Mutating a nanobody against a Nitrosopumilus output domain

The target was a Nitrosopumilus output domain-containing protein from Nitrososphaerota, possibly a single domain of it: MDIDDVQIKKALVAFSIEKALLEMGEPVFQKVTEILKNDYNCYVPDCYDHPEYLKRVLADLYGNAHTAIISSIKESLREFSHQTPVQKFLVALE

The starting binder was a nanobody (VHH): QVQLVESGGGLVQAGGSLRLSCAASGSLSKYLAAGWYRQAPGKQRELVAAISPTGLTLYADSVKGRFTLSRDNAKNTVYLQMNSLKPEDTAVYYCNVIGKRSYWGQGTQVTVSS

This is the structural model for those sequences.
């Protein structure tokens, strides 16, 4: 049977967000995580349950350029995109 | 095309400790996750621990507080420190990295006797 633990899927989502933000730079990672915490009381792993917070913060900060960050997240999760919880996260993120 | 080589497995009495190492042939920083899975006879392979490039960690509930996963990016190596070992920890332990595809090591046997 599969390693189908919600905990691993939540962690993989968090790792993909972290990776995409750090690819943009340490200041981007710090800024986004600061706003998520300050405005939404949301840590990166919580974005699994609240992709709309992440999307809003990225769009507000980076406008149309936020789509590059979302694309990086999608690419990181491609192997898992057929699993329903990951698919729902990716659809909600856009 | 990364090769993963596990080491550090063996026979240990309950309550004892082992440290597993997984040396990668290339940079681990490009993968979404690195970590360890285990498979006991007649059971399904299960996640033990995973770590992100920046050190965020996840542990299976059955090993929390007893196992510690760490990475050394300069050596392209991940380590699993296993303390307070129990007979139910007996399994083949597989190193794994996850990116656009998953790569697996050959496995190392851990046997915990009473």
């Amino acid at each position: 049977m599969d390693i189908d633990d919600v905990q691993i899927k939540k962690a993989l989502v968090a790792f993909s967000i972290e990776k995409a933000l750090l690819e943009m730079g340490e200041p981007v990672f710090q800024k986004v995580t600061e706003i998520l915490k300050n405005d939404y009381n949301c840590y990166v792993p919580d974005c699994y349950d609240h992709p709309e917070y992440l999307k809003r913060v990225l769009a507000d900060l980076y406008g149309n350029a936020h789509t590059a960050i979302i694309s990086s997240i999608k690419e990181s999760l491609r192997e898992f995109s057929h699993q329903t919880p990951v698919q729902k996260f990716l659809v909600a993120l856009e | 095309q990364v090769q993963l080589v596990e080491s550090g497995g063996g026979l240990v009495q309950a309550g004892g400790s082992l440290r597993l190492s997984c040396a990668a042939s290339g940079s681990l920083s490009k993968y979404l996750a690195a970590g360890w899975y285990r498979q006991a006879p007649g059971k399904q392979r299960e996640l033990v621990a995973a770590i992100s490039p920046t050190g965020l960690t996840l542990y299976a509930d059955s090993v929390k507080g007893r196992f510690t996963l760490s990475r050394d990016n300069a050596k392209n190596t991940v380590y699993l420190q296993m303390n307070s070992l129990k007979p139910e920890d007996t399994a083949v332990y597989y190193c794994n990295v996850i990116g656009k595809r998953s790569y697996w090591g050959q496995g190392t046997q851990v046997t915990v006797s009473s």

The site was largely helical, formed by one stretch of the target running from Gln7 to Leu22 and another from Glu75 to Phe80. The binder met the first mainly with CDR1, CDR2 and nearby framework, and the second mainly with CDR3. Numbering is sequential along each chain and follows no antibody scheme. All structures, and the effect of every mutation, were computed rather than measured.

The modeled complex suggested that L32N, in CDR1, tightened binding relative to the starting design. Leu32 had rested against the target's Leu12, Phe15, Ser16 and Ser76. In a shifted pose, Asn32 lay against the target's Phe80 and hydrogen-bonded to the backbone of Ser76, which may have offset the lost hydrophobic packing. This variant became the working design.

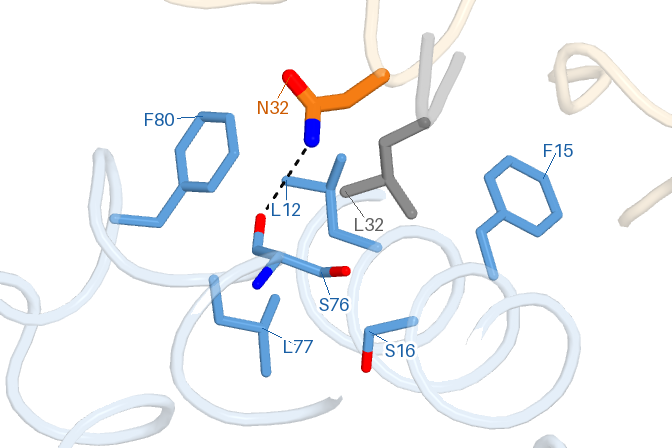
L32N near Leu12, Phe15, Ser76 and Phe80, with the old side chain gray, the new one orange and target residues blue. Dashes in these pictures mark polar contacts in a single prediction; a bond that most other predictions lack is treated as absent in the text.

L56V (CDR2) and R101E (CDR3) were evaluated together, and the prediction was strongly unfavorable. Leu56 had covered the target's Phe15 and Glu18, whereas Arg101 had no stable partner. The shorter valine may have fallen short of that surface, but the complex could not be modeled reliably.

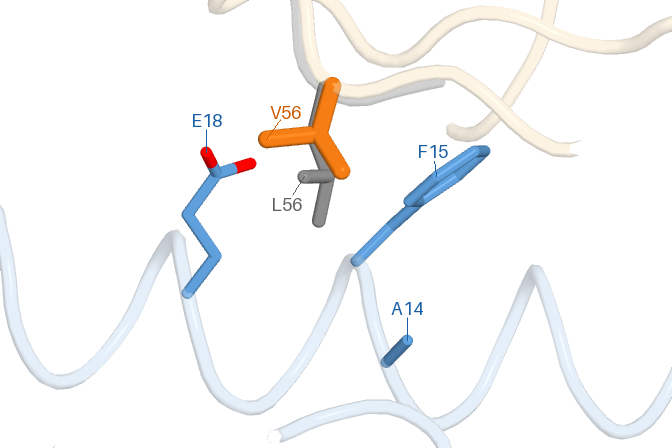
L56V beside the target's Ala14, Phe15 and Glu18.

Introduced into the working design, A50F and S52G in CDR2 produced a large predicted loss in binding. Both original residues had contacted the target's Phe15, which their replacements only grazed. Ser52's hydrogen bond to the target's Glu18 disappeared, as did Asn32's to Ser76. The bulky phenylalanine may have displaced the binder.

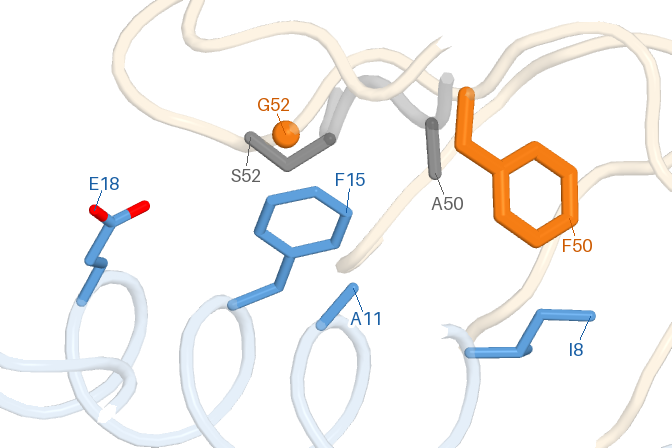
A50F and S52G near the target's Ala11, Phe15 and Glu18.

Judged against the working design, the modeled hold of the A50E, L58T and K100R variant was looser. In a different pose, Glu50 formed a salt bridge with the target's Lys19, and residue 100 moved from the target's Glu79 to its Tyr43. Thr58 lost the leucine's packing on the target's Ala11 and Pro45, and the new ion pair apparently did not compensate.

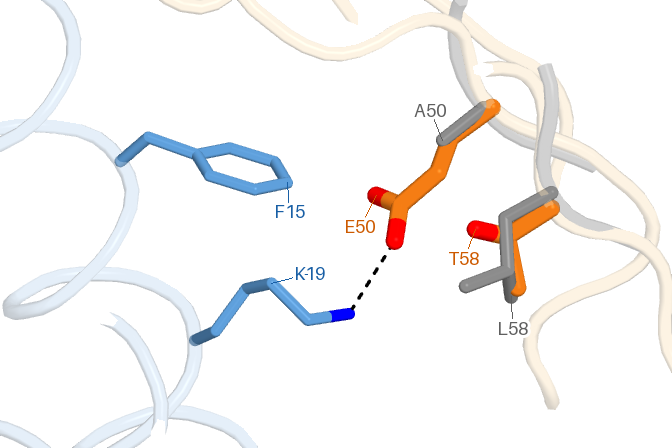
A50E and L58T with the target's Phe15 and Lys19, the old binder overlaid on the new pose.

Modeling suggested that N32W with G99I greatly weakened binding. No dependable pose emerged. Tryptophan lacks the amide with which Asn32 had reached the target's Ser76, and isoleucine added bulk where CDR3's Gly99 had skimmed the target's Phe80, so either could have caused crowding.

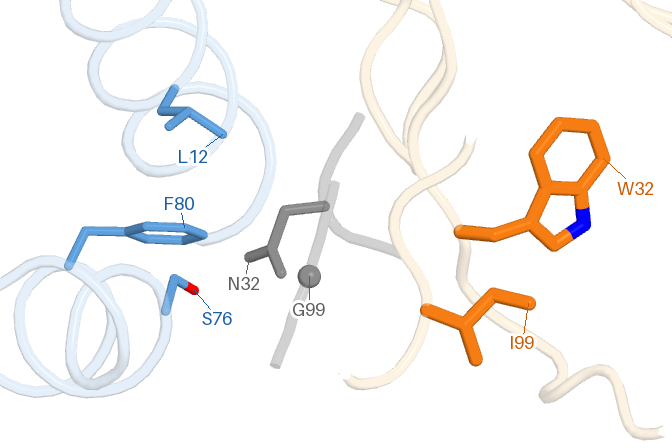
N32W and G99I overlaid on the earlier pose, near the target's Leu12, Ser76 and Phe80.

For T57V with G99N, the computed verdict was strongly unfavorable. The binder's Thr57 and Gly99 had only brushed the target's Phe15 and Phe80, respectively, and the variant had no reliable pose. Contacts did not explain this, although glycine may permit a loop conformation that other residues resist.

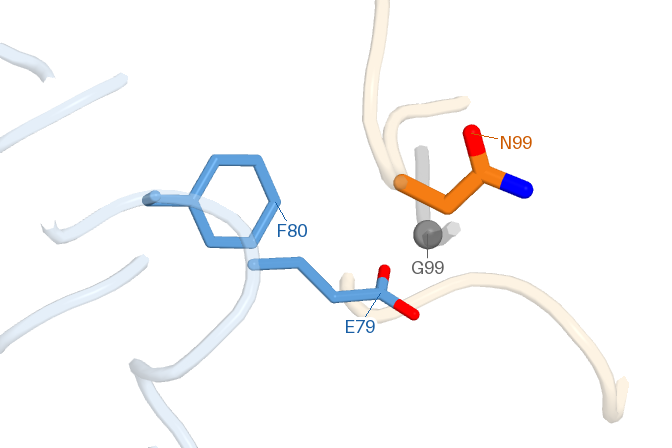
G99N beside the target's Glu79 and Phe80.

S52I and G99P produced a large expected loss, again without a credible pose. Isoleucine could not supply Ser52's hydrogen bond to the target's Glu18, and proline would restrict the CDR3 backbone where glycine had left it free.

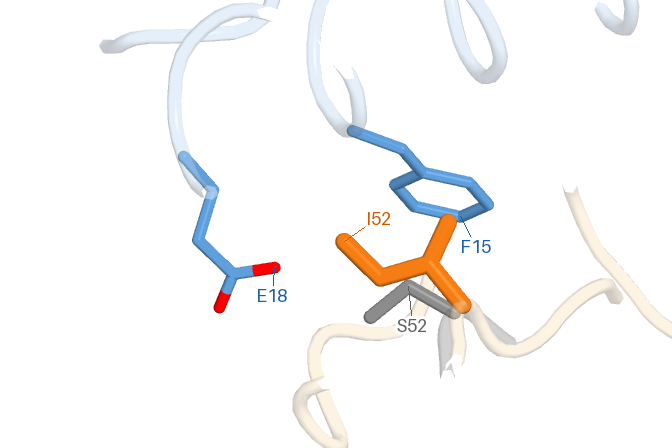
S52I overlaid on the earlier pose, beside the target's Phe15 and Glu18.

With T57I, I98F and G99S, the predicted hold was far looser, and the binder could not be placed with confidence. Ile98 had fitted against the target's Ile8 and Phe80, where an aromatic ring may have been too broad. The loss of Gly99 was an equally plausible cause.

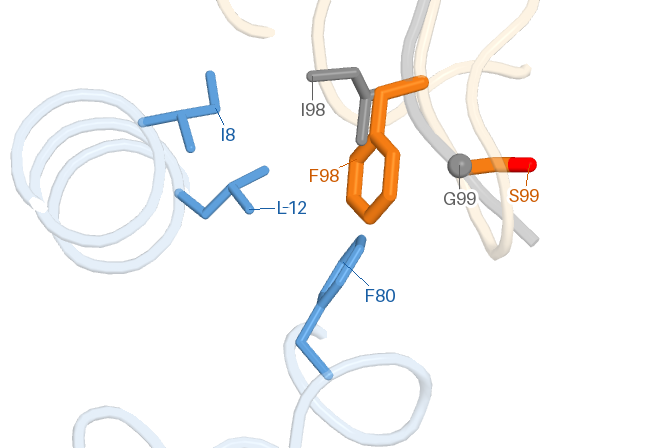
I98F and G99S overlaid on the earlier pose, near the target's Ile8, Leu12 and Phe80.

The model indicated that N32I, S52G and R101E together tightened binding. Ile32 traded the hydrogen bond to the target's Ser76 for packing across Phe15, Ser16, Lys19 and Ser76. Gly52 gave up the bond to the target's Glu18, but in the shifted pose the binder's Pro53 settled onto Phe15, Glu18 and Lys19, perhaps because glycine made room. Glu101 only grazed the target's Glu79. All three mutations were carried forward. Two had appeared in poorer designs, so their effects probably depended on the accompanying changes.

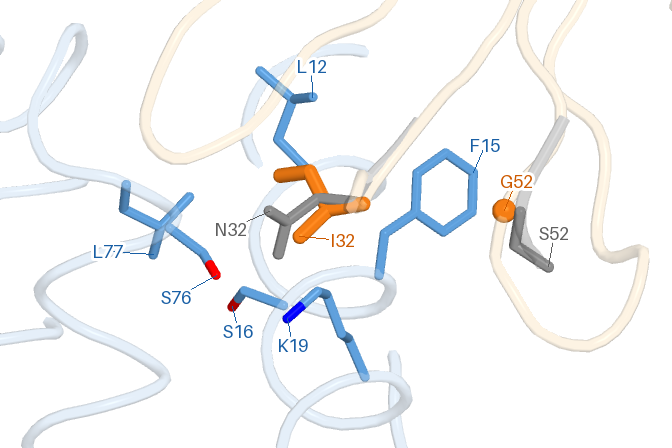
N32I and S52G near the target's Phe15, Ser16, Lys19 and Ser76, the old binder overlaid on the new pose.

Evaluated against this new working design, G52T, P53G and S102T were predicted to be unfavorable. Gly53 retained none of the proline's packing, which may have freed the binder to adopt its different pose. There Thr52 met the target's Ala11, and residue 102 hydrogen-bonded to the target's Glu18 instead of Glu79.

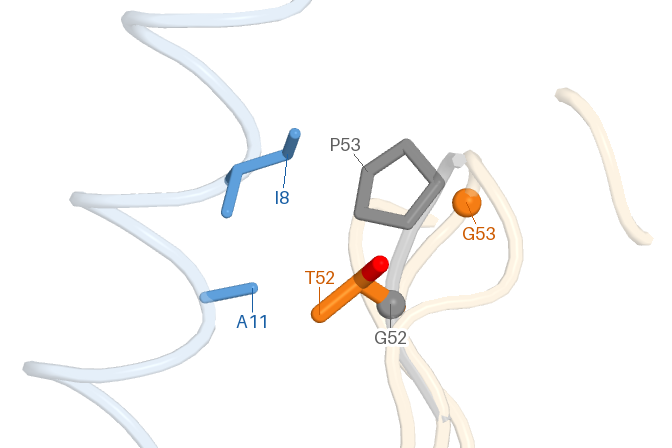
P53G and G52T near the target's Ile8 and Ala11, the old binder overlaid on the new pose.

Y31F, I32Y and T54S brought a large computed loss. Tyr32 reached the target's Leu12 and Phe80 and bonded to the Ser76 backbone, but left Ser16 and Lys19. Phe31 lost the tyrosine's faint contact with the target's Lys19, while Ser54 kept the hydrogen bond to Glu18. The binder's Leu47 and Leu58 both left the target's Ile8, suggesting that the large ring at position 32 had levered the binder aside.

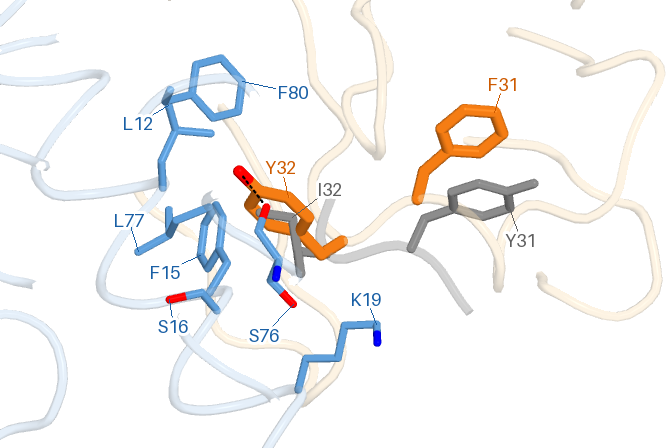
I32Y and Y31F near the target's Leu12, Phe15, Lys19, Ser76 and Phe80.

The G99E and S102G variant had a much looser modeled hold. Although Glu99 packed against the target's Phe80, Gly102 lost the serine's hydrogen bond to Glu79. The binder's Lys100 also lost its salt bridge to the target's Glu75 and its backbone bond to Arg78, implying a wider disturbance of CDR3.

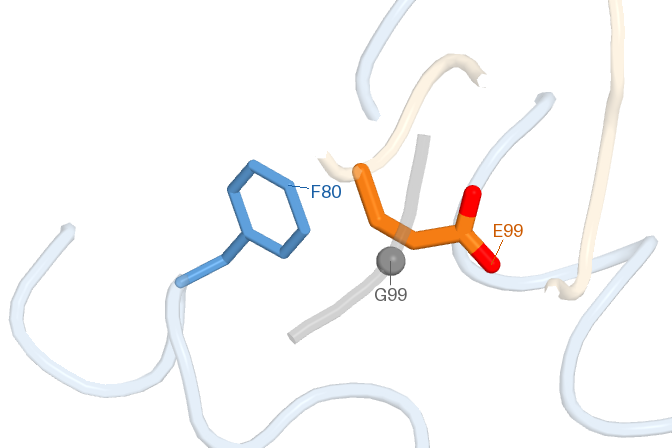
G99E beside the target's Phe80, the old binder overlaid on the new pose.

Modeling suggested that L58N with S102G sharply weakened binding. No trustworthy pose was found. A polar amide was probably a poor substitute for Leu58 against the target's Gln7, Ile8 and Ala11, and the serine that bonded to Glu79 was again missing.

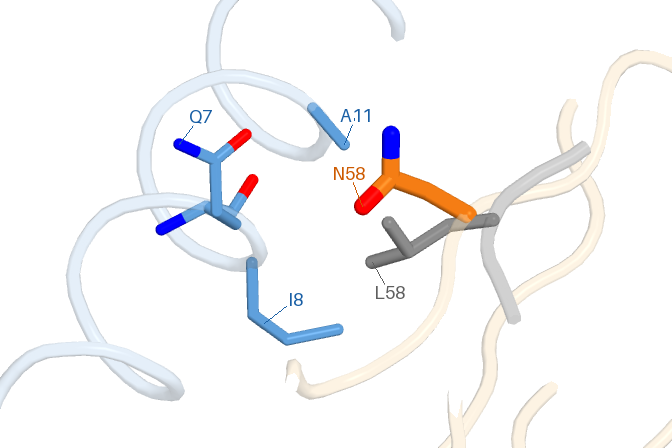
L58N beside the target's Gln7, Ile8 and Ala11.

For I98V with K100P, the prediction was favorable. Val98 kept the contact with the target's Phe80 but no longer reached Leu12. Pro100 gave up the lysine's salt bridge and backbone bond and packed on the target's Glu75 and Arg78, while the binder's Glu101 gained a salt bridge to Arg78. Proline may have stiffened the loop in a suitable shape. Both mutations joined the working design.

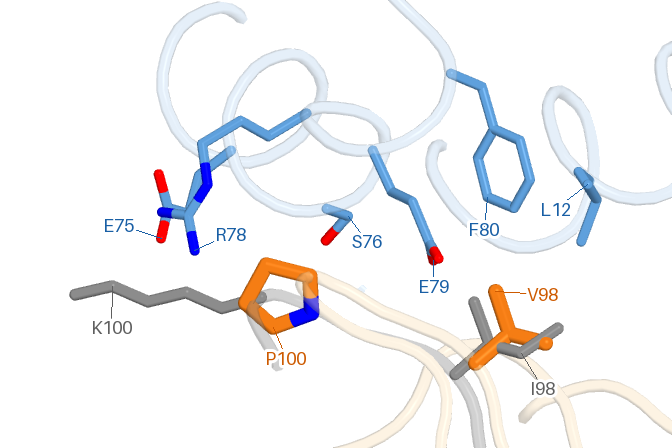
K100P and I98V near the target's Leu12, Glu75, Arg78 and Phe80.

Introduced alone, Y31P produced a large predicted loss. Both residues merely skimmed the target's Lys19, so direct contact did not explain it. Proline may have distorted CDR1: Ile32 moved from the target's Leu12 to Ser76. The binder's Glu101 also lost its salt bridge, although Lys30 gained one with the target's Glu75.

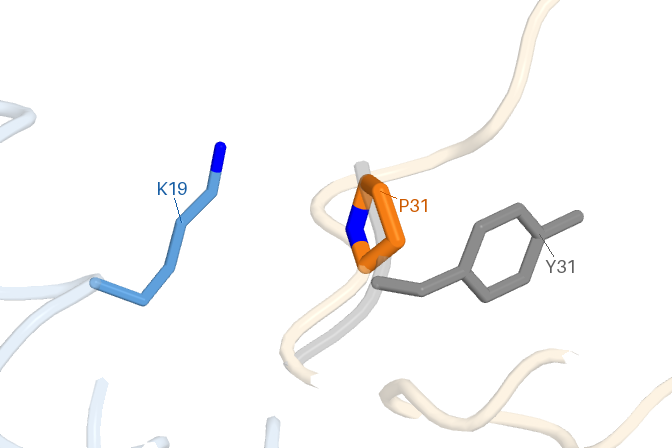
Y31P beside the target's Lys19.

With A50L and V98K, the computed hold was firmer. Leu50 only lightly touched the target's Leu12 and Phe15, while Lys98 packed on both Leu12 and Phe80, presumably through the hydrocarbon part of its side chain. The binder's Leu58 and Pro100 gained contacts with the target's Gln7 and Ser76, respectively. The pair was kept, though neither mutation could be credited alone.

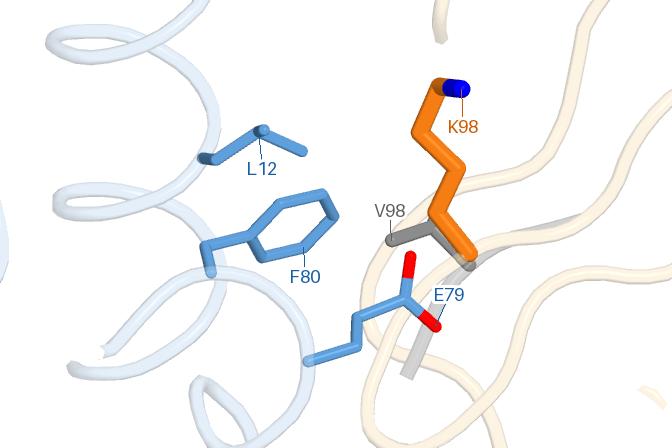
V98K near the target's Leu12, Glu79 and Phe80.

The modeled complex suggested that Y31Q, P100Q and E101Q loosened binding. Gln31 remained marginal at the target's Lys19, and Gln100 added a hydrogen bond to Glu75. Neutral Gln101, however, lost both the salt bridge to the target's Arg78 and the backbone bond to Glu79. Those losses, or the removal of proline's rigidity, could account for the result.

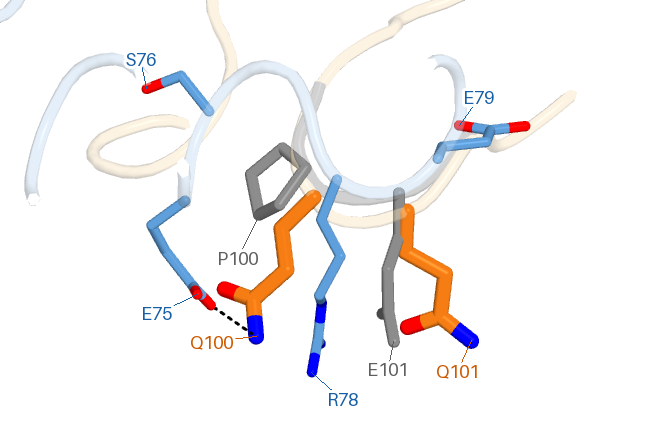
P100Q and E101Q near the target's Glu75, Ser76, Arg78 and Glu79.

S102Y was evaluated alone, and the prediction was unfavorable. Ser102 had hydrogen-bonded to the target's Glu79, with both side-chain and backbone bonds. Tyr102 instead packed against Glu79 and Phe80, which apparently did not make up for them.

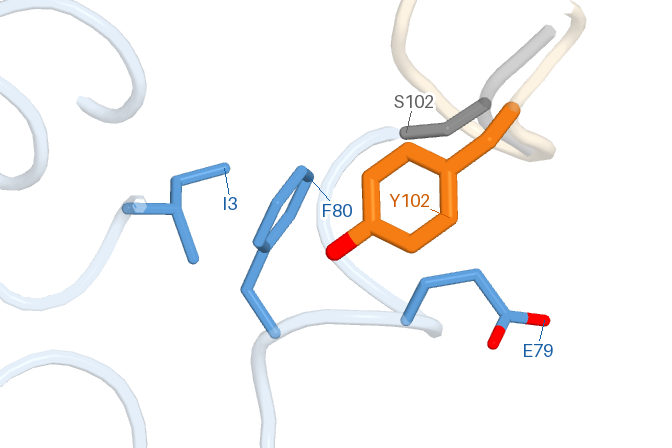
S102Y near the target's Ile3, Glu79 and Phe80.

The best design overall was therefore the one completed by A50L and V98K. It differed from the start by L32I, A50L, S52G, I98K, K100P and R101E, and was predicted to bind far better, with a confidently modeled interface.

Its sequence was: QVQLVESGGGLVQAGGSLRLSCAASGSLSKYIAAGWYRQAPGKQRELVALIGPTGLTLYADSVKGRFTLSRDNAKNTVYLQMNSLKPEDTAVYYCNVKGPESYWGQGTQVTVSS

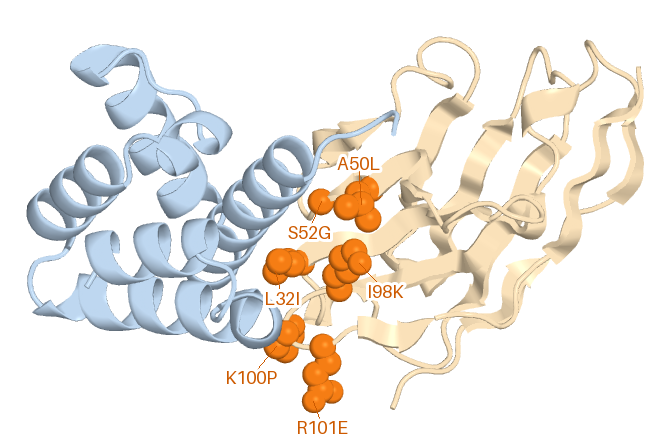
The final complex, with the target pale blue, the binder pale orange and side chains that differ from the start as orange spheres.

The predictions favored a binder that covered the target's Phe15 and its helical neighbors with compact nonpolar side chains, here Ile32, Pro53 and Leu56, with Thr54 hydrogen-bonding to the target's Glu18. The binder's Leu47 and Leu58 covered the target's Ile3 and Ile8, and the long chain of Lys98 spanned Leu12 and Phe80. Along the target's Glu75 to Glu79, they favored proline at binder position 100, an acid at 101 to pair with Arg78, and serine at 102 to bond with Glu79.

The clearest mutations to avoid were Y31P and S102Y, each tested alone. Aromatic residues at binder positions 32, 50 and 98, polar residues at 58, and every tested replacement of Gly99 also fared poorly in the predictions, though always alongside other mutations.